# Reading an antibody interface on RutF

The starting design is an antibody Fv modelled against the FMN reductase (NADH) RutF from Pseudomonadota, where it sits on a patch made mostly of helices and loops.

Target sequence: MTGPAKPQMASDAFRLGMRRLAGAVCLVTTSENRQDAGLVATAVSSVSAEPPTLLVCVNRSASAWPVIERFGVFCVSVLGHAALPLVGQFSAPDRRDERFSTGSWQRLGGGAPVPEGALAVFDCAVAQIVPWHSHAIILGAVREVTLTEGADVPLLYMDRGFHRLAALPA

Starting design: VH: QVQLVQSGAEVKKPGASVKVSCKASGYTFTDYDMHWVRQAPGQGLEWMGRIIPDSGITRYAPRLQDRVTMTRDTSTSTVYMELSSLRSEDTAVYYCARYFGVPLSGFYWGQGTTVTVSS VL: DVVMTQSPLSLPVTLGQPASISCKSSQSLLFDDAIIWLNWFQQRPGQSPRRLIYEASERDSGVPDRFSGSGSGTDFTLKISRVEAEDVGVYYCMQNLQSPYTFGQGTRLEIK

This is the structural model for those sequences.
Amino acid sequence: MTGPAKPQMASDAFRLGMRRLAGAVCLVTTSENRQDAGLVATAVSSVSAEPPTLLVCVNRSASAWPVIERFGVFCVSVLGHAALPLVGQFSAPDRRDERFSTGSWQRLGGGAPVPEGALAVFDCAVAQIVPWHSHAIILGAVREVTLTEGADVPLLYMDRGFHRLAALPA
Amino acid sequence: QVQLVQSGAEVKKPGASVKVSCKASGYTFTDYDMHWVRQAPGQGLEWMGRIIPDSGITRYAPRLQDRVTMTRDTSTSTVYMELSSLRSEDTAVYYCARYFGVPLSGFYWGQGTTVTVSS
Amino acid sequence: DVVMTQSPLSLPVTLGQPASISCKSSQSLLFDDAIIWLNWFQQRPGQSPRRLIYEASERDSGVPDRFSGSGSGTDFTLKISRVEAEDVGVYYCMQNLQSPYTFGQGTRLEIK
Repeated sequence: MTGPAKPQMASDAFRLGMRRLAGAVCLVTTSENRQDAGLVATAVSSVSAEPPTLLVCVNRSASAWPVIERFGVFCVSVLGHAALPLVGQFSAPDRRDERFSTGSWQRLGGGAPVPEGALAVFDCAVAQIVPWHSHAIILGAVREVTLTEGADVPLLYMDRGFHRLAALPA
Repeated sequence: QVQLVQSGAEVKKPGASVKVSCKASGYTFTDYDMHWVRQAPGQGLEWMGRIIPDSGITRYAPRLQDRVTMTRDTSTSTVYMELSSLRSEDTAVYYCARYFGVPLSGFYWGQGTTVTVSS
Repeated sequence: DVVMTQSPLSLPVTLGQPASISCKSSQSLLFDDAIIWLNWFQQRPGQSPRRLIYEASERDSGVPDRFSGSGSGTDFTLKISRVEAEDVGVYYCMQNLQSPYTFGQGTRLEIK
């Protein structure tokens, strides 16, 4: 028996496995002196209800990372299907300077821009940052939650594609 | 189904301007970018620029920046590309293409509009 | 501007045989260690272009599985496992990492 598999082979299998894991598409936004930044994320989870805490995993190479680290405030917006164009706006590298120039935005108490029509918005203060290689786990103390009524459904990401929920047959 | 229908062929003299239209249907017009790509006879593809229909914000290829203008009319779901100070080298087929920064959004092309610039 | 260089520019192929087209970019198209902003297009004679491949290796909707893409960084390959008569046309790689978007010169595939 030889040593463990080389990291590249395990990394390929890991990526394929993670493509099977459906994730709700969220927008993570922050602002420092009206210099807005944001990223699309699926690595978002509830941590506790008391105190209300979520986490988000952020690639430290993302332009929003240094702003979140310095400013200590961010919003997590749960996106519906109608927000699919916004996902493209934040995913495209050549639109970085234009990300907040289209669409409808409002600002919550922390100053971060949030998209109108998100299913839920969590206004967060950074409680802890846990660095891990290329990424950081950011624990957010939730200061305010905004909910939007409507017919929209969560936007999901799985297998390099976007999906919407469908009700299971009875 | 996404459809992009372009205006008809044009013949122009050097120094004139041409305005090509692209009417979109089958999707929400303001949700996706509209790009313009041209192809000279027997040649490859050249990206000219794009417009964001919701805001009207444009970005142009630097080589064409001083001669190209892209506009839209959201009430008719139509994008326009105007190229001024035409030269014989501008003879090409001009395509509109719907694309957006999500790789899965697809690339949908109009049928093309032939513009001929001749003296 | 990102320069995209294709080879060969002309590719005569026997029907039923494999074909391979190379594309090199003047800079890495891998963004954030995640997405490769490389696309392949097919343009059949007299038609508008059609996207075949995005993210270097993902087939677009409706594209037959005899088409495959590979590569990372700056070196990319489009392969057709068994060329069919309908595959005649010009093939372009394109980067959409940064403006201006740029295409390779094109590779003309013909049945000999």

Numbering runs sequentially along each chain, not by an antibody scheme. The heavy-chain binding loops (CDRs) meet target Arg95 and Glu98 and the surface around Leu84 and Phe162. The light-chain loops surround target Pro93 and Asp94 and reach Ser61, Arg19 and Arg160.

All structures and binding effects here, however plausible, are computed rather than measured. Each round tests a swap against the baseline, the best design so far.

## 1. Light-chain p.Asp32Thr

Light-chain Asp32, in CDR-L1, hydrogen-bonds to target Ser61. With threonine, the antibody is predicted to bind more weakly. No reliable pose emerges, so we can only infer that aspartate's charge or shape matters.

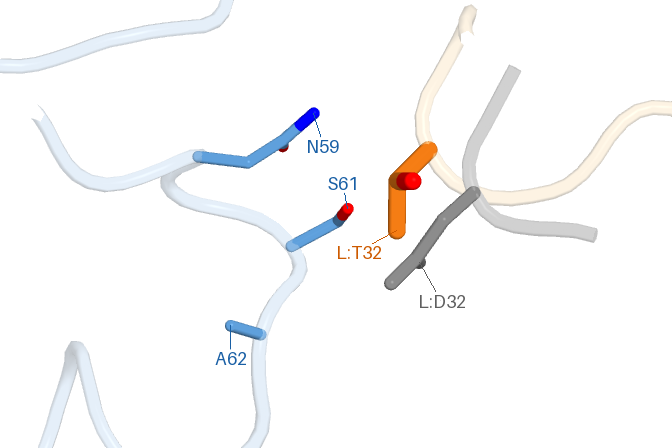
Light-chain p.Asp32Thr, with the old side chain gray, the new one orange, and target Asn59, Ser61 and Ala62 blue. Here and below, any dashes link polar atoms that lie close in one sampled model; the description keeps to bonds found in a majority of the models.

## 2. Heavy-chain p.Arg50Asn

In CDR-H2, heavy-chain Arg50 forms a salt bridge with target Glu98 but lies near the like-charged target Arg95. The swap is predicted to be damaging. Its contacts are uncertain, but the bridge may be worth more than relief from repulsion.

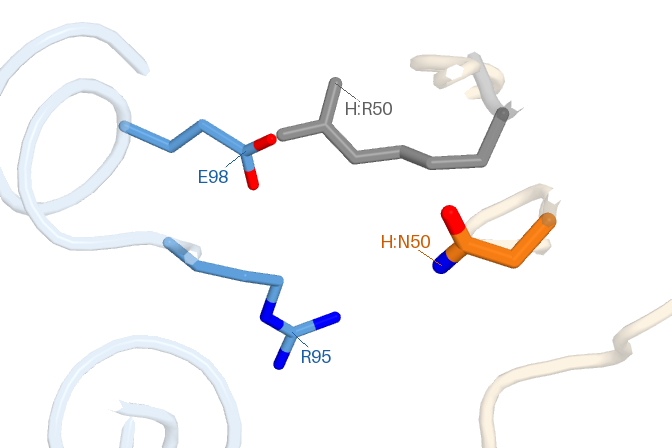
Heavy-chain p.Arg50Asn beside target Arg95 and Glu98.

## 3. Light-chain p.Tyr101Leu

Light-chain Tyr101, in CDR-L3, rests against target Asp94 and hydrogen-bonds to it. The leucine variant is predicted to bind more weakly and cannot be placed with confidence. Leucine lacks both ring and hydroxyl, probably making it a poor partner for a carboxylate.

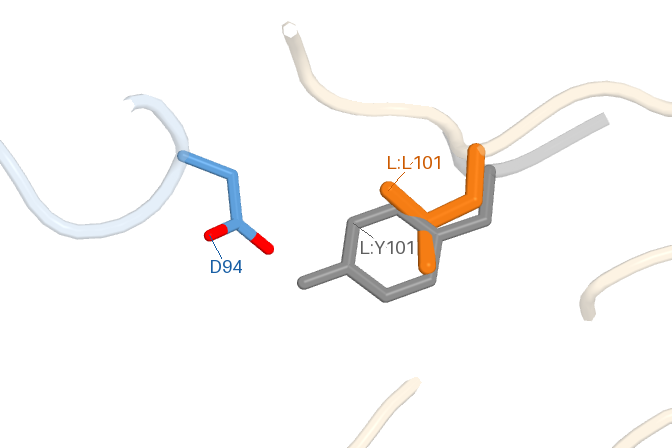
Light-chain p.Tyr101Leu beside target Asp94.

## 4. Heavy-chain p.Arg59Gln

Heavy-chain Arg59, in CDR-H2, hydrogen-bonds to the backbone of target Asp94 and pairs with target Glu98. Glutamine here is predicted to be damaging. There is no dependable structure to inspect, but a neutral amide cannot form a salt bridge, which may explain the loss.

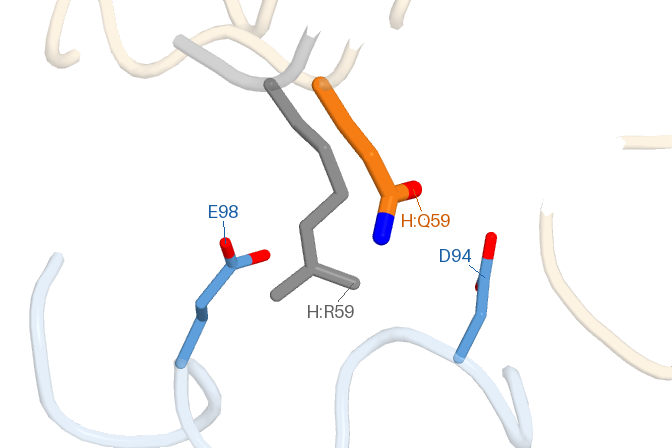
Heavy-chain p.Arg59Gln with target Asp94 and Glu98.

## 5. Heavy-chain p.Asp33Tyr

In CDR-H1, heavy-chain Asp33 makes a salt bridge with target Arg95. Weaker binding is predicted for tyrosine, and the pose is unresolved. A bulky neutral ring presumably removes the attraction and may crowd the site.

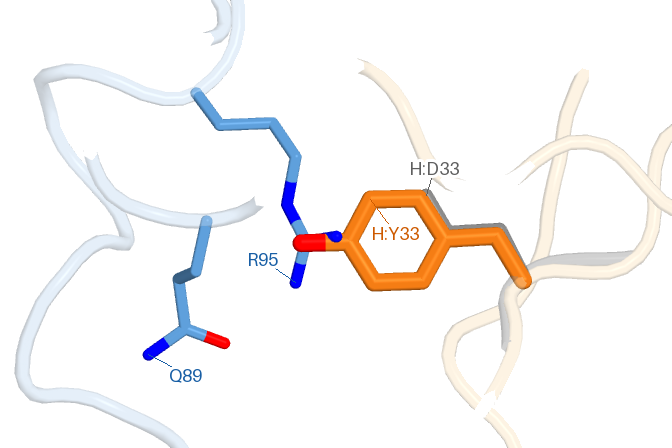
Heavy-chain p.Asp33Tyr laid onto the baseline's pose, with target Gln89 and Arg95.

## 6. Heavy-chain p.Arg50Tyr

This round returns to heavy-chain Arg50, paired with target Glu98 and close to target Arg95. Tyrosine is predicted to be damaging, with no trustworthy pose. Both a small and a large neutral replacement fall short, suggesting that the positive charge matters.

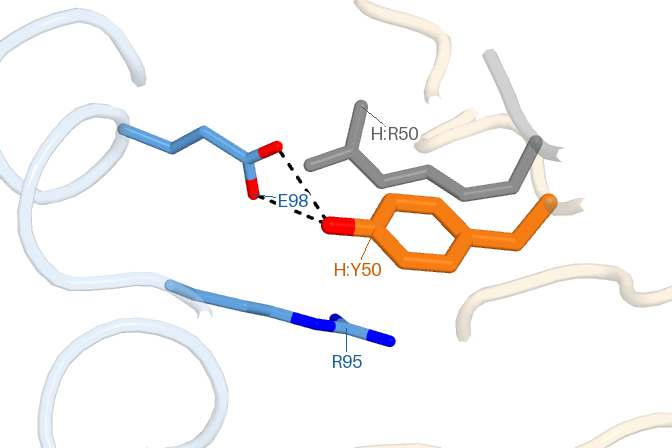
Heavy-chain p.Arg50Tyr beside target Arg95 and Glu98.

## 7. Heavy-chain p.Val102Thr

Heavy-chain Val102, in CDR-H3, nestles against target Val87, Gly88 and Phe162. The swap is predicted to be tolerated, without a gain, so valine stays. Threonine keeps only the Phe162 contact; its similar branched shape may preserve the packing that counts.

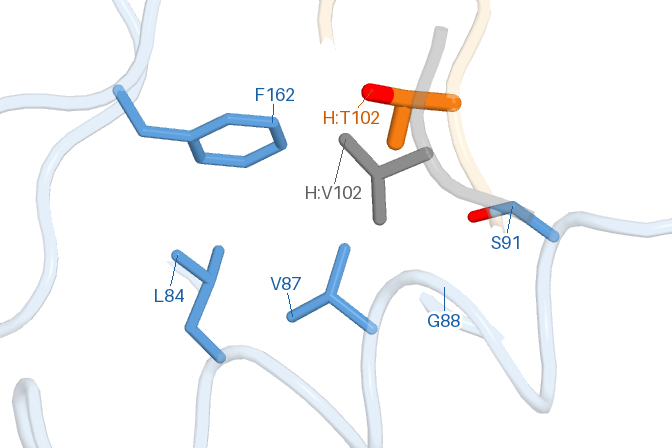
Heavy-chain p.Val102Thr among target Leu84, Val87, Gly88, Ser91 and Phe162.

## 8. Light-chain p.Asp32Asn

Light-chain Asp32, the hydrogen-bond partner of target Ser61, now becomes its amide. This variant is predicted to bind more weakly, and its placement is uncertain. Because asparagine is close in size and can still hydrogen-bond, lost charge is the likeliest explanation, as it may be for threonine.

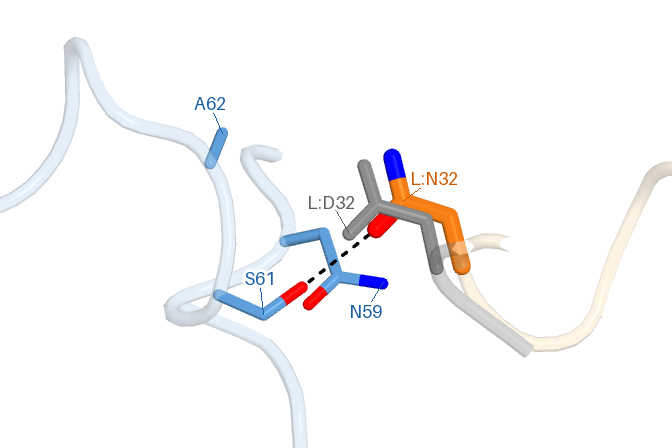
Light-chain p.Asp32Asn near target Asn59, Ser61 and Ala62.

## 9. Heavy-chain p.Asp54Gln

Heavy-chain Asp54, in CDR-H2, only grazes target Thr102 and Gly103. With glutamine, the design is predicted to bind more tightly and becomes the baseline.

The new side chain brushes target Pro85 and Thr102. Elsewhere, packing is lost between heavy-chain Val102 and target Val87, and between heavy-chain Leu104 and target Gly161. These contacts do not explain the gain, though shedding a negative charge may help.

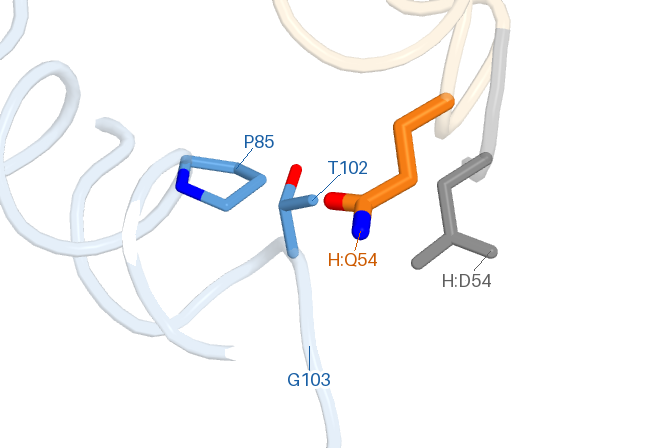
Heavy-chain p.Asp54Gln with target Pro85, Thr102 and Gly103.

## 10. Heavy-chain p.Leu104Ser

In the baseline, heavy-chain Leu104 of CDR-H3 makes only glancing contact with target Arg160 and Gly161. The serine variant is predicted to bind far more tightly and is carried forward.

Serine lies against target Arg160 and hydrogen-bonds to its backbone. A small hydroxyl-bearing side chain probably satisfies a polar group that leucine cannot. Other contacts shift too: heavy-chain Asp31 and Tyr32 meet target Leu84, heavy-chain Ile57 meets target Thr102, and light-chain Asp32 loses its hydrogen bond to target Ser61.

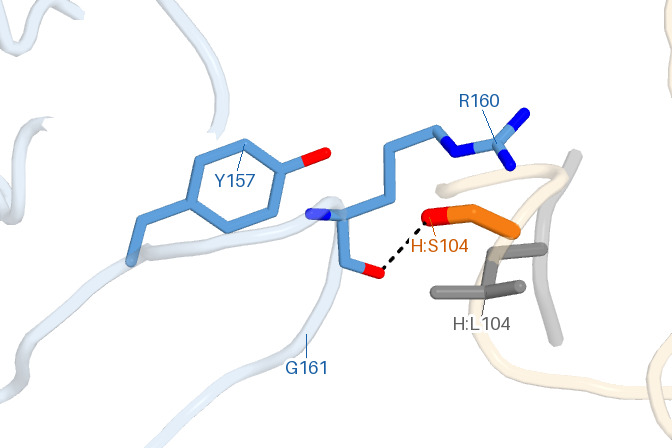
Heavy-chain p.Leu104Ser near target Tyr157, Arg160 and Gly161.

## 11. Heavy-chain p.Ser104Tyr

Heavy-chain Ser104 now touches target Arg160 and bonds to its backbone. Replacing it with tyrosine is predicted to be damaging.

The ring contacts target Tyr157, Arg160 and Phe162, but the hydrogen bond disappears. Heavy-chain Phe100 gains target Val87, heavy-chain Gly101 forms a backbone hydrogen bond with target Ala92, and heavy-chain Val102 trades target Phe162 for Ser91. The added contacts apparently do not repay those lost.

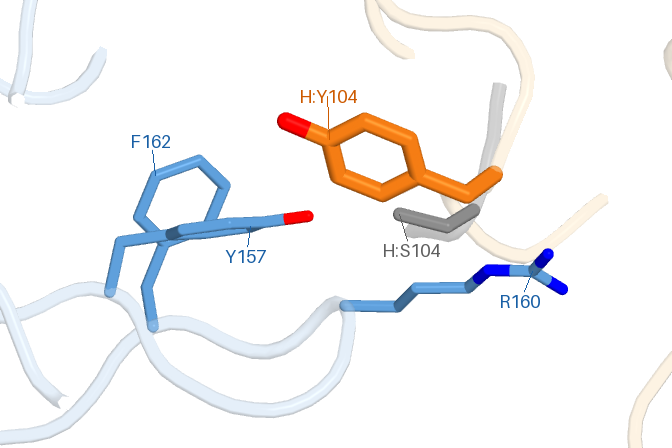
Heavy-chain p.Ser104Tyr with target Tyr157, Arg160 and Phe162.

## 12. Heavy-chain p.Ser104Pro

The same heavy-chain serine, bonded to the backbone of target Arg160, becomes proline. The design is predicted to bind far more weakly. Proline still touches Arg160 but cannot donate a hydrogen bond, and its rigid ring may also strain the loop. Serine stays.

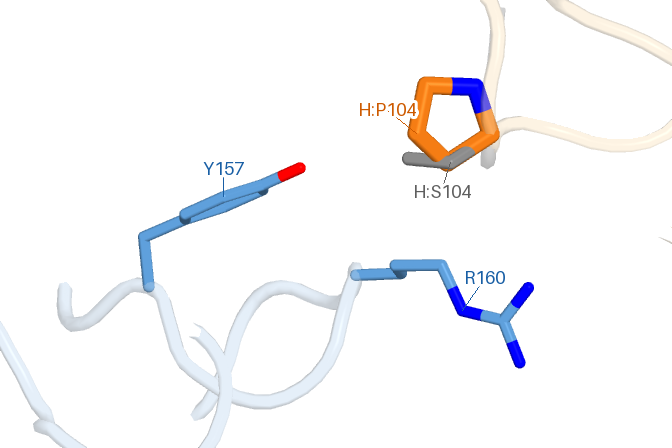
Heavy-chain p.Ser104Pro beside target Tyr157 and Arg160.

## 13. Heavy-chain p.Arg59Glu

In this baseline, heavy-chain Arg59 bonds to the backbone of target Asp94 and forms salt bridges with target Asp97 and Glu98. Reversing its charge is predicted to be severely damaging.

Glutamate sits near target Asp94 and Glu98, so repulsion likely replaces attraction. Heavy-chain Arg50 gains a bridge to target Asp94 and contact with Arg95, but light-chain Ser99 loses its bond to target Asp94, and heavy-chain Ser55 leaves target Thr102.

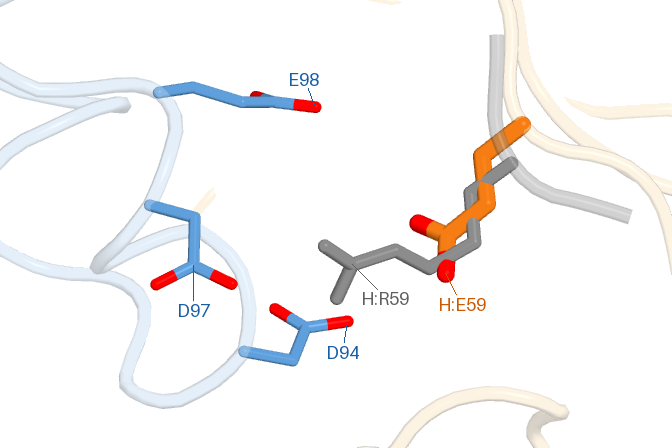
Heavy-chain p.Arg59Glu among target Asp94, Asp97 and Glu98.

## 14. Light-chain p.Ala34Gly

Light-chain Ala34, in CDR-L1, has no consistent contact with the target. Glycine is predicted to be advantageous and joins the baseline.

It makes no lasting contact either, but light-chain Phe31 gains packing against target Arg96, while heavy-chain Ser55 loses target Thr102. The benefit is probably indirect: glycine's backbone freedom may let the loop settle better.

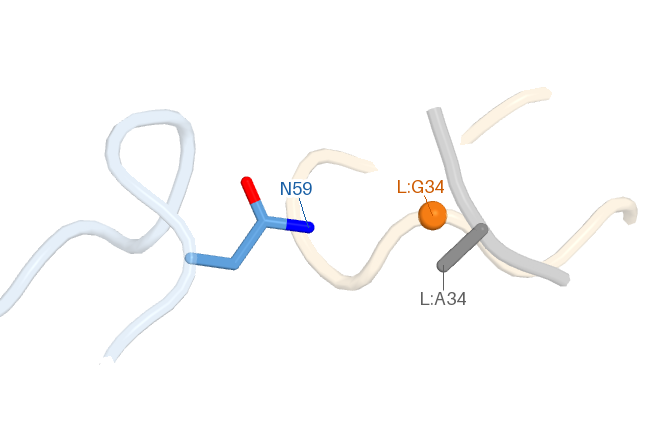
Light-chain p.Ala34Gly with target Asn59.

## 15. Heavy-chain p.Gln54Ile

Heavy-chain Gln54 now rests on target Pro85. The isoleucine variant is predicted to bind about as tightly, so glutamine remains. Isoleucine touches the same proline, suggesting that glutamine's edge over aspartate comes from neutrality or packing rather than its amide.

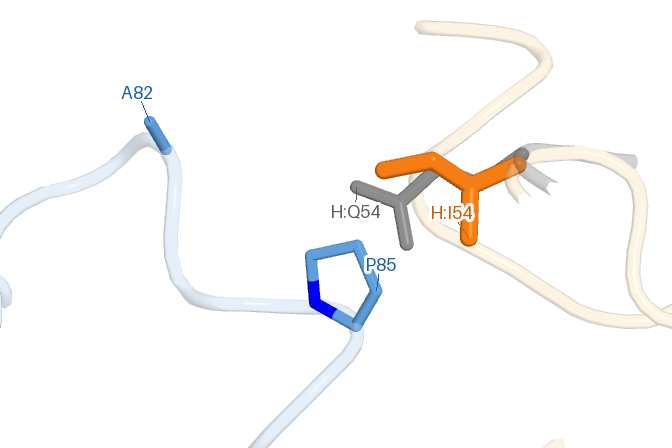
Heavy-chain p.Gln54Ile near target Ala82 and Pro85.

## 16. Heavy-chain p.Ile52Met

Heavy-chain Ile52, in CDR-H2, lies against target Arg95. Methionine is predicted to be tolerated but no better, leaving the baseline unchanged.

It keeps that contact, so either nonpolar side chain seems adequate. Heavy-chain Arg50 adds a salt bridge to target Asp94 and packing against Arg95, and light-chain Asp32 touches target Ala62, without evident benefit.

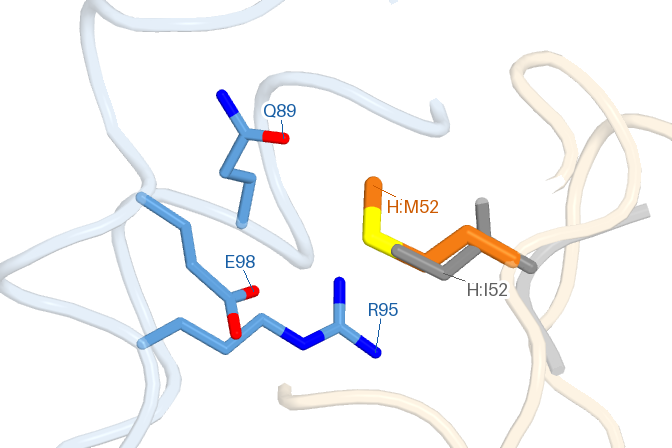
Heavy-chain p.Ile52Met with target Gln89, Arg95 and Glu98.

## The resulting design

The best design combines heavy-chain p.Asp54Gln + p.Leu104Ser with light-chain p.Ala34Gly. It is predicted to bind far more tightly than the start, and its interface is modelled with confidence.

Final sequence: VH: QVQLVQSGAEVKKPGASVKVSCKASGYTFTDYDMHWVRQAPGQGLEWMGRIIPQSGITRYAPRLQDRVTMTRDTSTSTVYMELSSLRSEDTAVYYCARYFGVPSSGFYWGQGTTVTVSS VL: DVVMTQSPLSLPVTLGQPASISCKSSQSLLFDDGIIWLNWFQQRPGQSPRRLIYEASERDSGVPDRFSGSGSGTDFTLKISRVEAEDVGVYYCMQNLQSPYTFGQGTRLEIK

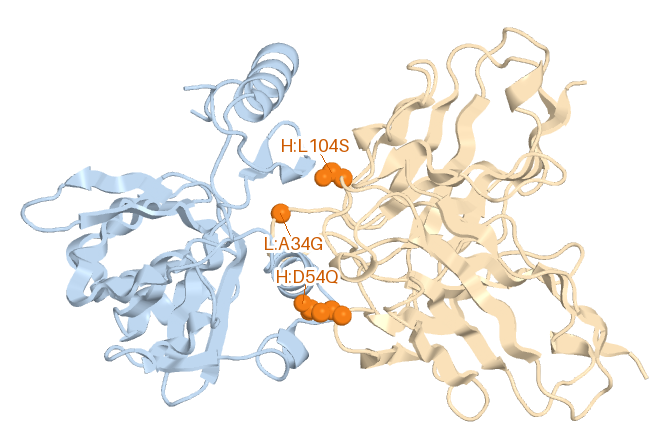
The whole final complex, with the target pale blue, the antibody pale orange and side chains that differ from the start as orange spheres.

## What this target wants from a binder

The predictions favor matched charges: heavy-chain Asp33 facing target Arg95, heavy-chain Arg50 facing target Glu98, and heavy-chain Arg59 facing target Asp94 and Glu98. They also favor light-chain Asp32, which pairs with target Arg96 in the final model, and light-chain Tyr101, hydrogen-bonded to target Asp94.

Heavy-chain position 104 does best with a small hydrogen-bonding side chain; the final serine bonds to target Tyr157 and the Arg160 backbone. Uncharged glutamine or isoleucine suits heavy-chain position 54, and glycine suits light-chain position 34. Heavy-chain positions 52 and 102 accept similarly sized replacements.

Other modelled contacts remain untested by swaps. Light-chain Glu55 and Glu58 pair with target Arg160, light-chain Phe31, Trp37 and Leu97 surround target Pro93, and heavy-chain Phe100 covers target Leu84 and Gly88.

The predictions argue against neutralizing the tested salt-bridge partners or placing a bulky residue at heavy-chain position 104, and most strongly against proline there or glutamate at heavy-chain position 59.